# Side-chain recognition at the LeuA dimerisation domain

The target is the 2-isopropylmalate synthase LeuA allosteric (dimerisation) domain-containing protein from Rhodococcus.

Target sequence: MNAFTSFSGFAPMFPFGTPDADPFFARYGRALPRGLREEASGMSWTEFESTYGAQHGPVRLGGWTATALGAGRSAFEATIAIGDTIHTASATTCGPIAAMTAMLYDLGLNIEILSFHRHDLGGMSATFLLCRSGERTTWVMGTGGTGNESSLRAMIAGINKLGA

Starting minibinder: MKTKKELRAELIDLAFEILDELPDIDDPKYEEELKIKISYISGSFPDMTAEEIEEYMKIFEKYLEEIKKYREEKKKQ

The two are predicted to dock like this:
Amino acid sequence: MNAFTSFSGFAPMFPFGTPDADPFFARYGRALPRGLREEASGMSWTEFESTYGAQHGPVRLGGWTATALGAGRSAFEATIAIGDTIHTASATTCGPIAAMTAMLYDLGLNIEILSFHRHDLGGMSATFLLCRSGERTTWVMGTGGTGNESSLRAMIAGINKLGA
Amino acid sequence: MKTKKELRAELIDLAFEILDELPDIDDPKYEEELKIKISYISGSFPDMTAEEIEEYMKIFEKYLEEIKKYREEKKKQ
């Protein structure tokens, strides 16, 4: 069966009557990463965005800057609110994933990335991360007008969704 | 000494820089080959040792230099 992503080797599924539907593909014409696509199959866009996109939670990204220092490195600075407390944070790294990892760690928040994907959607970037803290893992999506912003937003979604 | 978590984050940032730059070189075959390699690395990522991650960082840095050279050569045309 060409839908086999599934099973003769199989579980039961709904092999014939219900199509798998990738909600990101339906909206943007680009496929989700495979692990996320399997979890998200059949969700509406609203359900997908609520589950994987920006998360309600205590950690919120404020303003940020990245200042190039040469040799592929930048000084990142950010304002990060945790609950009612606003923190300033900085890191000098090669990019935003490393910067946010370090800034969150300095604030006592641990997050590790196990899988990563990026789509460029012409004026918008979407970053997908499989995040881990302790024994918990979750997929998230961040979007932004730049790759940096989409990466930073994905990291914030991840830390909130993990409750870390 | 960087932890494995820190090295993973750095490799991801290099991979995203490559992916963000690839459309600009207008070489569909090269672009597809690199996307496949990066996708493979994302799929293997949890099992890599720190030493493997560092090796891939060197490889990805070379890819970025190739992209930079390609774009400079295209500007001369």
């Amino acid at each position: 069966m060409n839908a086999f992503t599934s099973f003769s080797g199989f579980a039961p599924m709904f092999p014939f009557g219900t199509p798998d539907a990738d909600p990101f593909f339906a909206r943007y014409g680009r496929a989700l990463p495979r692990g996320l696509r399997e979890e998200a199959s059949g969700m509406s866009w609203t359900e997908f965005e609520s589950t994987y996109g920006a998360q309600h939670g205590p950690v919120r990204l404020g303003g940020w800057t990245a200042t190039a220092l040469g040799a592929g490195r930048s000084a990142f600075e950010a304002t990060i609110a945790i609950g009612d407390t606003i923190h300033t944070a900085s890191a000098t790294t090669c990019g935003p994933i490393a910067a946010m990892t370090a800034m969150l760690y300095d604030l006592g928040l641990n997050i590790e990335i196990l899988s990563f994907h990026r789509h460029d959607l012409g004026g918008m970037s979407a970053t997908f991360l499989l995040c881990r803290s302790g024994e918990r893992t979750t997929w998230v999506m961040g979007t932004g007008g730049t790759g940096n912003e989409s990466s930073l937003r994905a990291m914030i979604a991840g830390i909130n969704k993990l409750g870390a | 000494m960087k932890t494995k978590k820190e090295l993973r984050a750095e490799l991801i940032d290099l991979a995203f820089e490559i992916l963000d730059e690839l459309p600009d070189i207008d070489d569909p075959k090269y672009e597809e080959e690199l996307k496949i390699k990066i996708s493979y690395i994302s799929g293997s990522f949890p099992d890599m040792t720190a030493e493997e991650i560092e090796e891939y960082m060197k490889i990805f840095e070379k890819y970025l230099e190739e992209i930079k050279k390609y774009r400079e050569e295209k500007k001369k045309q």

All structures and binding effects described here are computed rather than measured.

## S to N at position 42, F to H at position 45

On the binder's second helix, S42 hydrogen-bonds to target S115 and the F116 backbone, while F45 rests on L114 and F116. My guess is that these mutations leave binding unchanged. N42 preserves serine's contacts. H45 trades F116 for a hydrogen bond to E112, perhaps offsetting binder R8's lost salt bridge to that residue.

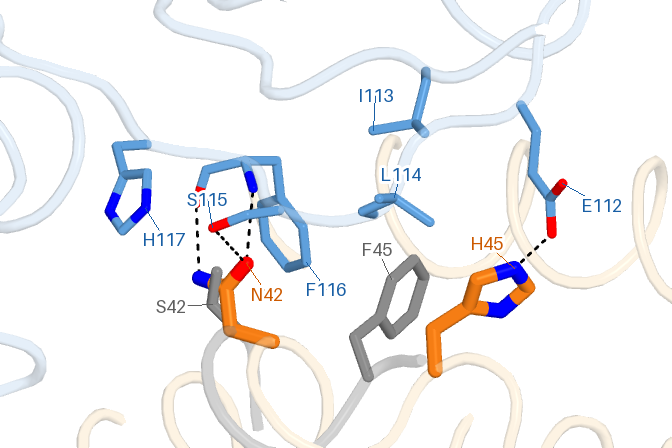
N42 and H45 beside target E112 to H117, with old side chains gray, new ones orange and target residues blue. Here and below, any dashes link polar atoms that lie close in one sampled model; the discussion ignores those that don't recur across predictions.

## I to L at position 12, L to V at position 19

On the binder's first helix, I12 lies against target I97, I113 and F116, and L19 grazes R118. The mutant should bind far less avidly than the parent sequence. L12 keeps the same partners, but V19 makes no lasting contact and binder F16 loses target H117. These small shifts hardly explain so large a drop.

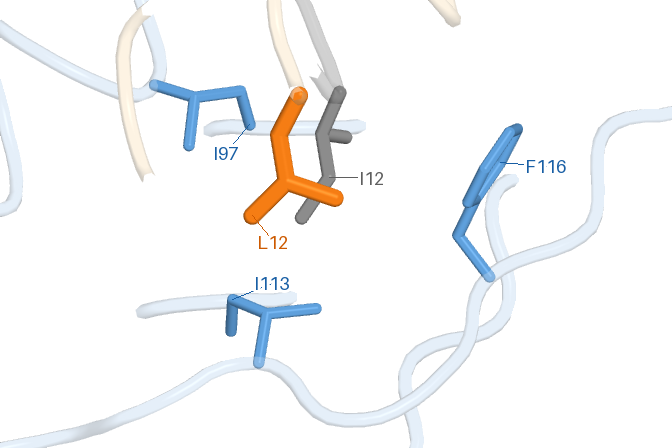
I to L at position 12, with target I97, I113 and F116.

## D to W at position 13, S to F at position 42

Binder D13 sits against target G95 to I97 and accepts backbone hydrogen bonds from I97 and A98; S42 bonds to the target's strand. The predicted binding outlook is strongly negative. No reliable bound arrangement emerges. Aspartate suits the exposed backbone NH groups at the start of a helix, which tryptophan cannot cap, though F42 may also contribute.

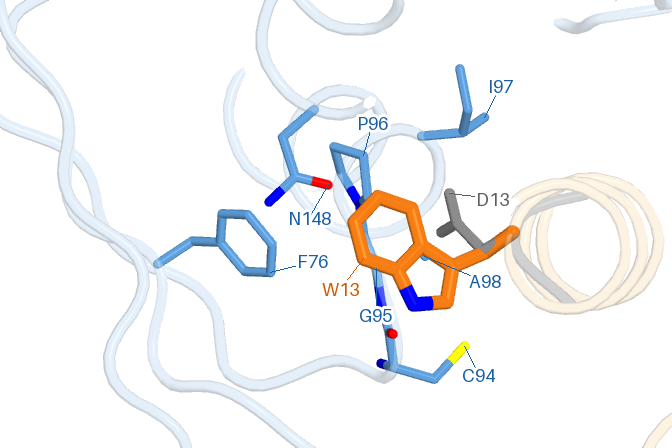
D to W at position 13, overlaid on the earlier pose near target G95 to A98.

## I to K at position 12, D to N at position 13

Binder I12 occupies the hydrophobic patch around target I97, and D13 caps the adjoining helix. I expect these mutations to weaken binding greatly. The variant has no dependable pose. Lysine would put a charge among nonpolar groups, while asparagine removes the charge favored at a helix's start; either could be costly.

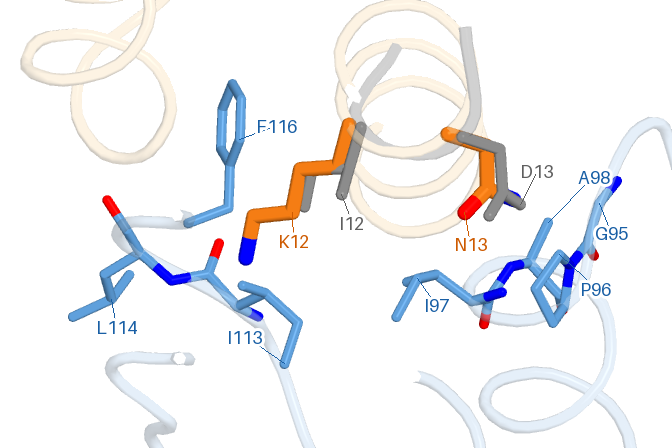
K12 and N13 overlaid on the earlier pose, near target I97, A98 and F116.

## A to L at position 15, F to Y at position 16

Binder A15 touches target F116, and F16 nestles among I97, F116, H117, R118, T127 and L129. This mutant should bind much less avidly than the parent sequence. Its placement is uncertain, but a larger leucine and an added hydroxyl plausibly crowd a close fit.

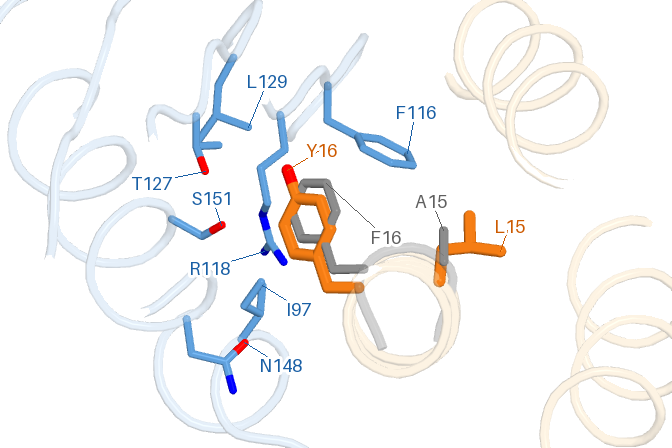
L15 and Y16 with target I97, F116, T127 and L129.

## R to Y at position 8, A to Y at position 9

Binder R8 pairs with target E112 near the like-charged R132, while A9 touches I97 and A98. The computed outlook is neutral. Y8 meets I113 and F116; Y9 contacts I97, T101 and I113 and hydrogen-bonds to the I111 backbone. These gains may only repay the lost salt bridge and reduced packing by binder K5, I12 and F16.

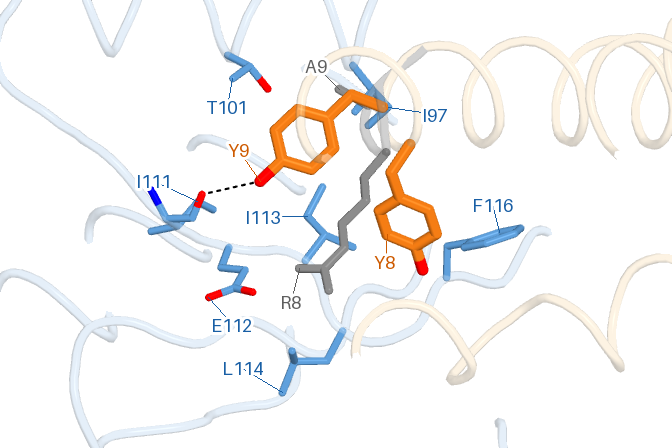
Y8 and Y9 with target I97, T101, I113 and F116.

## D to T at position 13, F to G at position 45

Binder D13 caps the target helix, and F45 covers target L114 and F116. My guess is that this pair weakens binding severely. The model cannot place the variant with confidence. Threonine probably caps less well, while glycine removes packing and may loosen the binder's helix.

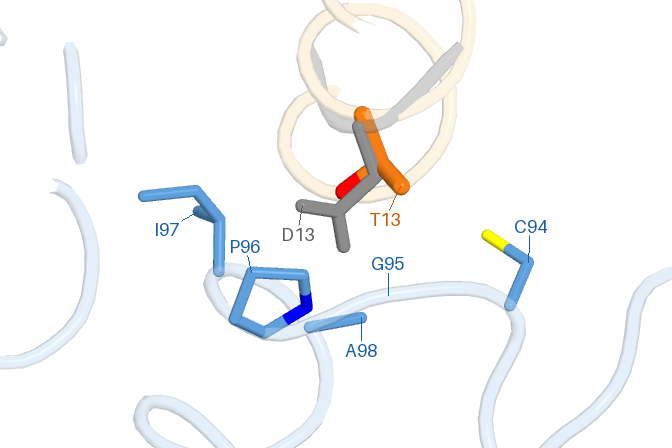
D to T at position 13, overlaid on the earlier pose beside target C94 to A98.

## F to Y at position 16, S to D at position 42

Binder F16 reaches target T127 and L129, while S42 bonds to S115 and F116. The mutant should bind far less avidly than the parent sequence. Y16 gains a hydrogen bond to the H117 backbone but loses T127 and L129, suggesting that its hydroxyl displaces the ring. D42 lacks serine's hydrogen bonds, possibly leaving its charge poorly satisfied.

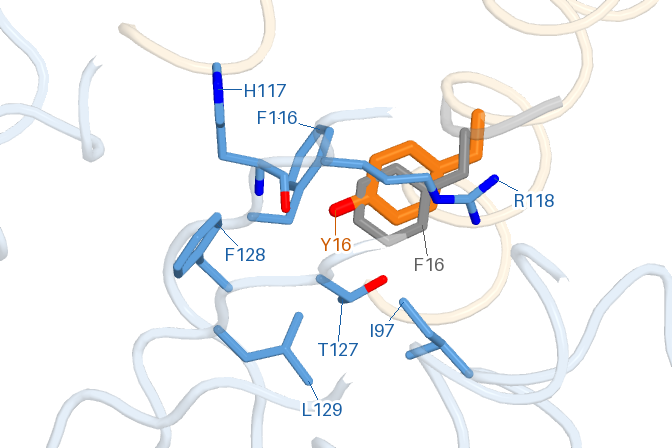
F to Y at position 16, with target H117, T127 and L129.

## A to M at position 15, S to F at position 42

Binder A15 and S42 both adjoin target F116. The predicted outlook is negative. Both replacements still touch F116, but serine's hydrogen bonds vanish, binder F16 loses L129 and binder P46 loses L114. The extra bulk may push the helices away.

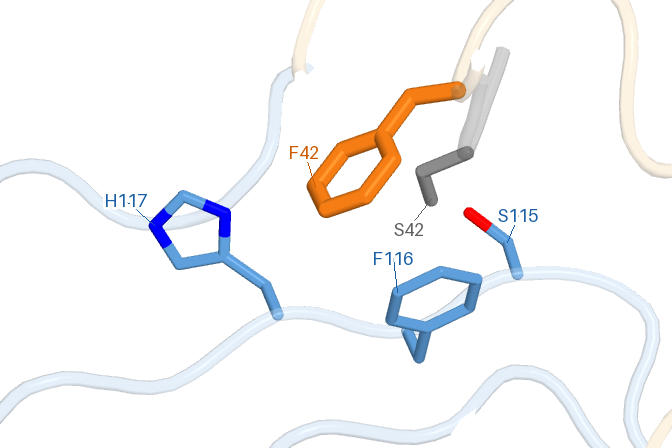
S to F at position 42, beside target S115 to H117.

## K to R at position 5, D to W at position 20

Binder K5 contacts target T101 and E112 and hydrogen-bonds to N110; D20 forms a salt bridge with R118. I expect these mutations to weaken binding. R5 gains Y105 but loses N110, and W20 lies against D120. The new packing apparently fails to replace the polar pairings.

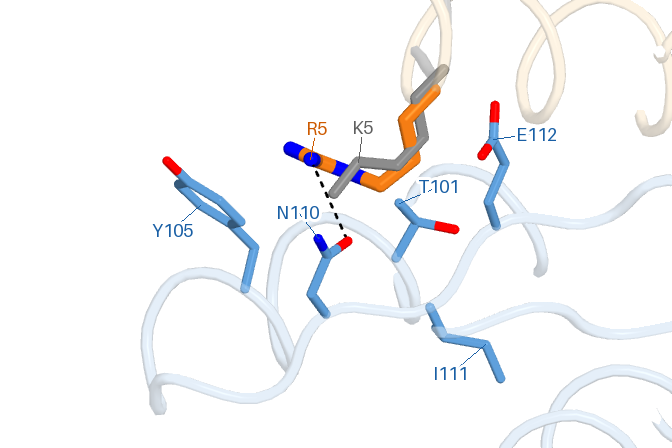
K to R at position 5, with target T101, Y105, N110 and E112.

## I to V at position 12, I to V at position 41

Binder I12 touches target I97, I113 and F116, whereas I41, on the second helix, has no persistent target contact. The mutant should bind more avidly than the parent sequence. V12 retains its partners and V41 just brushes F116. Slightly smaller branched residues may seat better, although neither is tested alone. This variant becomes the parent sequence.

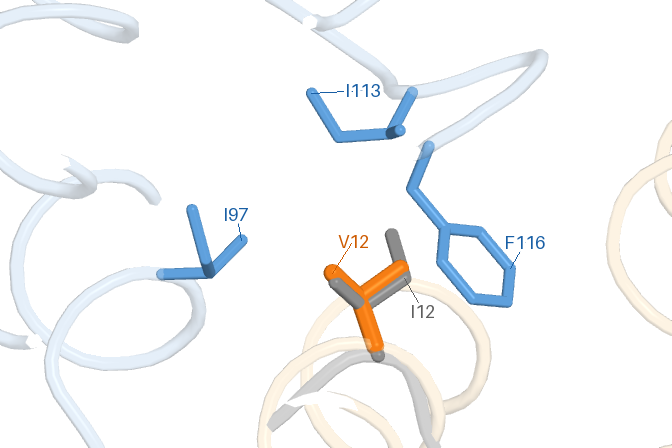
I to V at position 12, with target I97, I113 and F116.

## R to W at position 8, D to W at position 20

Binder R8 and D20 form salt bridges with target E112 and R118, respectively. The computed outlook is strongly negative. No convincing complex emerges. Since position 8 tolerated tyrosine earlier, the likelier cause is losing both bridges together or accommodating tryptophan's bulk.

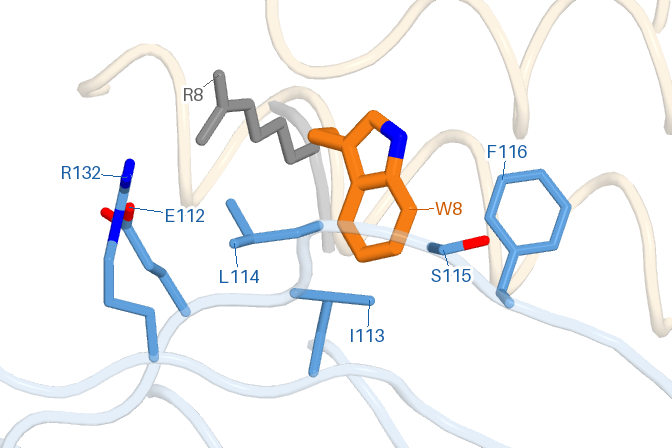
R to W at position 8, overlaid on the earlier pose near target E112 and R132.

## V to L at position 12, S to Y at position 42

Binder V12 sits on the hydrophobic patch, and S42 bonds to target S115 and F116. My guess is that these mutations weaken binding greatly. L12 keeps its partners, and Y42 spreads across I113 to F116, bonding to the I113 backbone. However, binder F16 loses H117 and L129. Both leucine-12 variants lose that H117 contact, hinting that leucine's shape disturbs the neighboring ring.

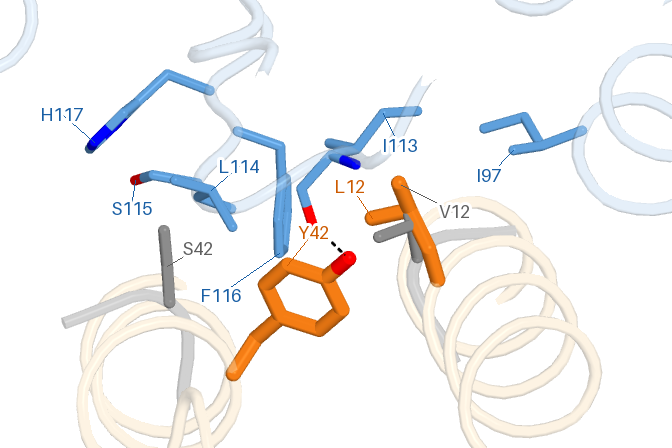
L12 and Y42 with target I97 and I113 to H117.

## K to L at position 4, F to L at position 45

Binder K4, early in the first helix, makes no stable target contact; F45 now touches target I113, L114 and F116. The mutant should bind more avidly than the parent sequence. L4 stays off the interface, L45 keeps L114 and F116, and the backbone of binder S42 gains a hydrogen bond to S115. The smaller L45 may let its helix settle closer, though L4 could also contribute. Both mutations enter the parent sequence.

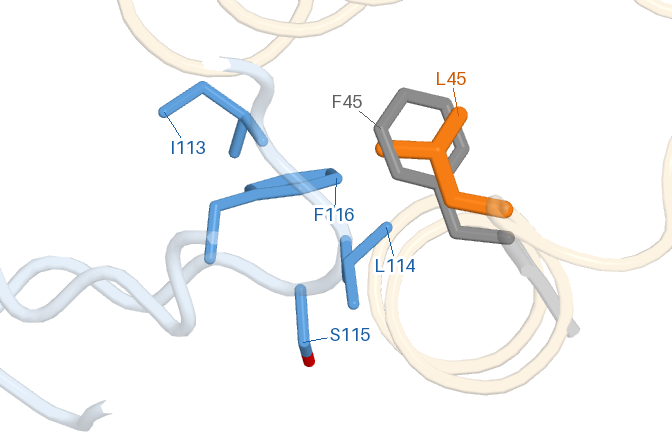
F to L at position 45, beside target I113 to F116.

## K to A at position 5, S to A at position 42

Binder K5 touches target T101, N110 and E112, while the S42 hydroxyl bonds to S115 and F116. The predicted outlook is neutral. A5 keeps only E112; A42 retains F116 packing and its backbone bond to S115. Small size at position 42 therefore seems more important than the hydroxyl.

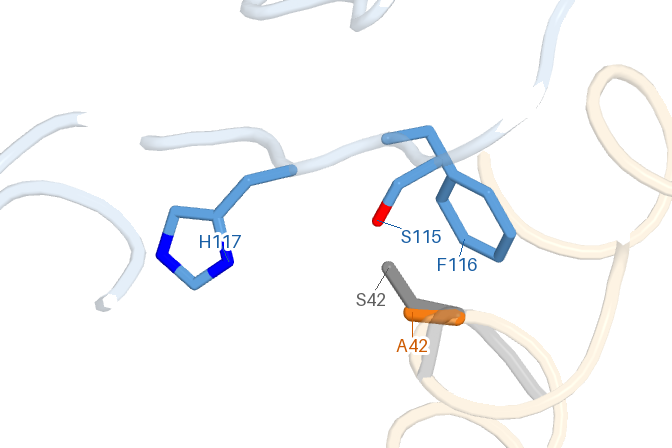
S to A at position 42, beside target S115 to H117.

## E to I at position 10, S to Y at position 42

Binder E10 touches target C94, and S42 lies against S115 and F116. I expect this pair to weaken binding. I10 keeps C94, but Y42 retains only F116 packing, while binder V12 loses I97 and binder I38 loses F116. Again, a ring at position 42 probably obstructs close approach.

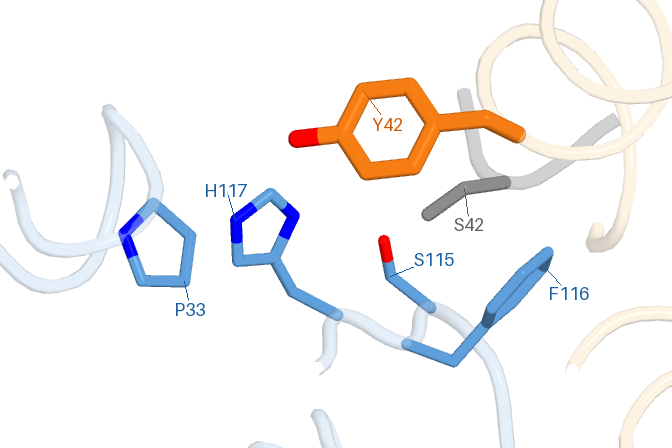
S to Y at position 42, with target P33 and S115 to H117.

## P to K at position 23, R to V at position 71

Binder P23, on the first helix, skims target D120; R71, on the third, has no regular target contact. The mutant should bind about as avidly as the parent sequence. K23 forms a salt bridge with D120, and V71 remains off the interface. A peripheral ion pair may gain little over contact with water.

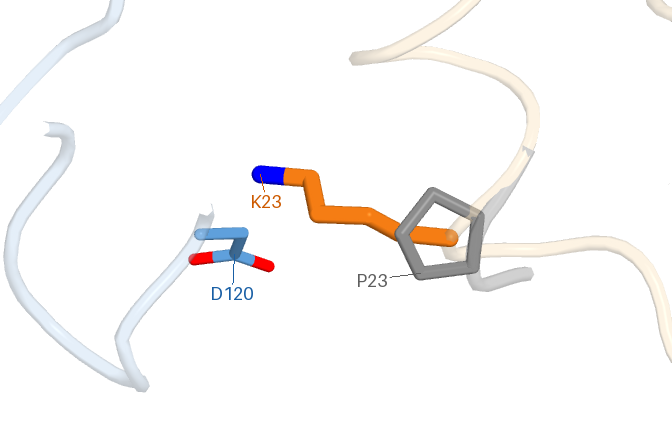
P to K at position 23, beside target D120.

## What the predictions favor

The best design carries L4, V12, V41 and L45. It is predicted to bind better than the starting minibinder, with a confidently modelled interface.

Final sequence: MKTLKELRAELVDLAFEILDELPDIDDPKYEEELKIKISYVSGSLPDMTAEEIEEYMKIFEKYLEEIKKYREEKKKQ

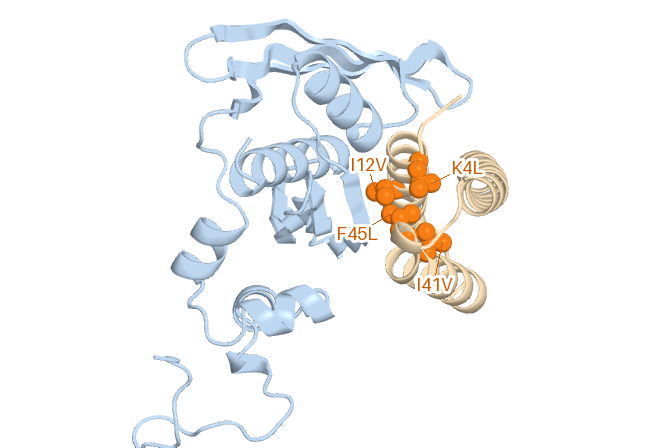
The final complex, with target pale blue, binder pale orange and mutated side chains as orange spheres.

The predictions favor a close hydrophobic fit around target I97, L114 and F116. On the binder, this means valine at 12, alanine at 15, phenylalanine at 16 and leucine at 45, with valine nearby at 41. Position 42 suits a small, uncharged residue: serine, alanine or asparagine. D13 supplies the helix cap and D20 pairs with target R118, while positions 5, 8, 9 and 23 appear more permissive.

The modelled outcomes argue against replacing D13, placing leucine or lysine at 12, enlarging 15, using tyrosine at 16 or tryptophan at 20, and putting a ring or negative charge at 42. Because mutations come in pairs, each individual preference remains an inference.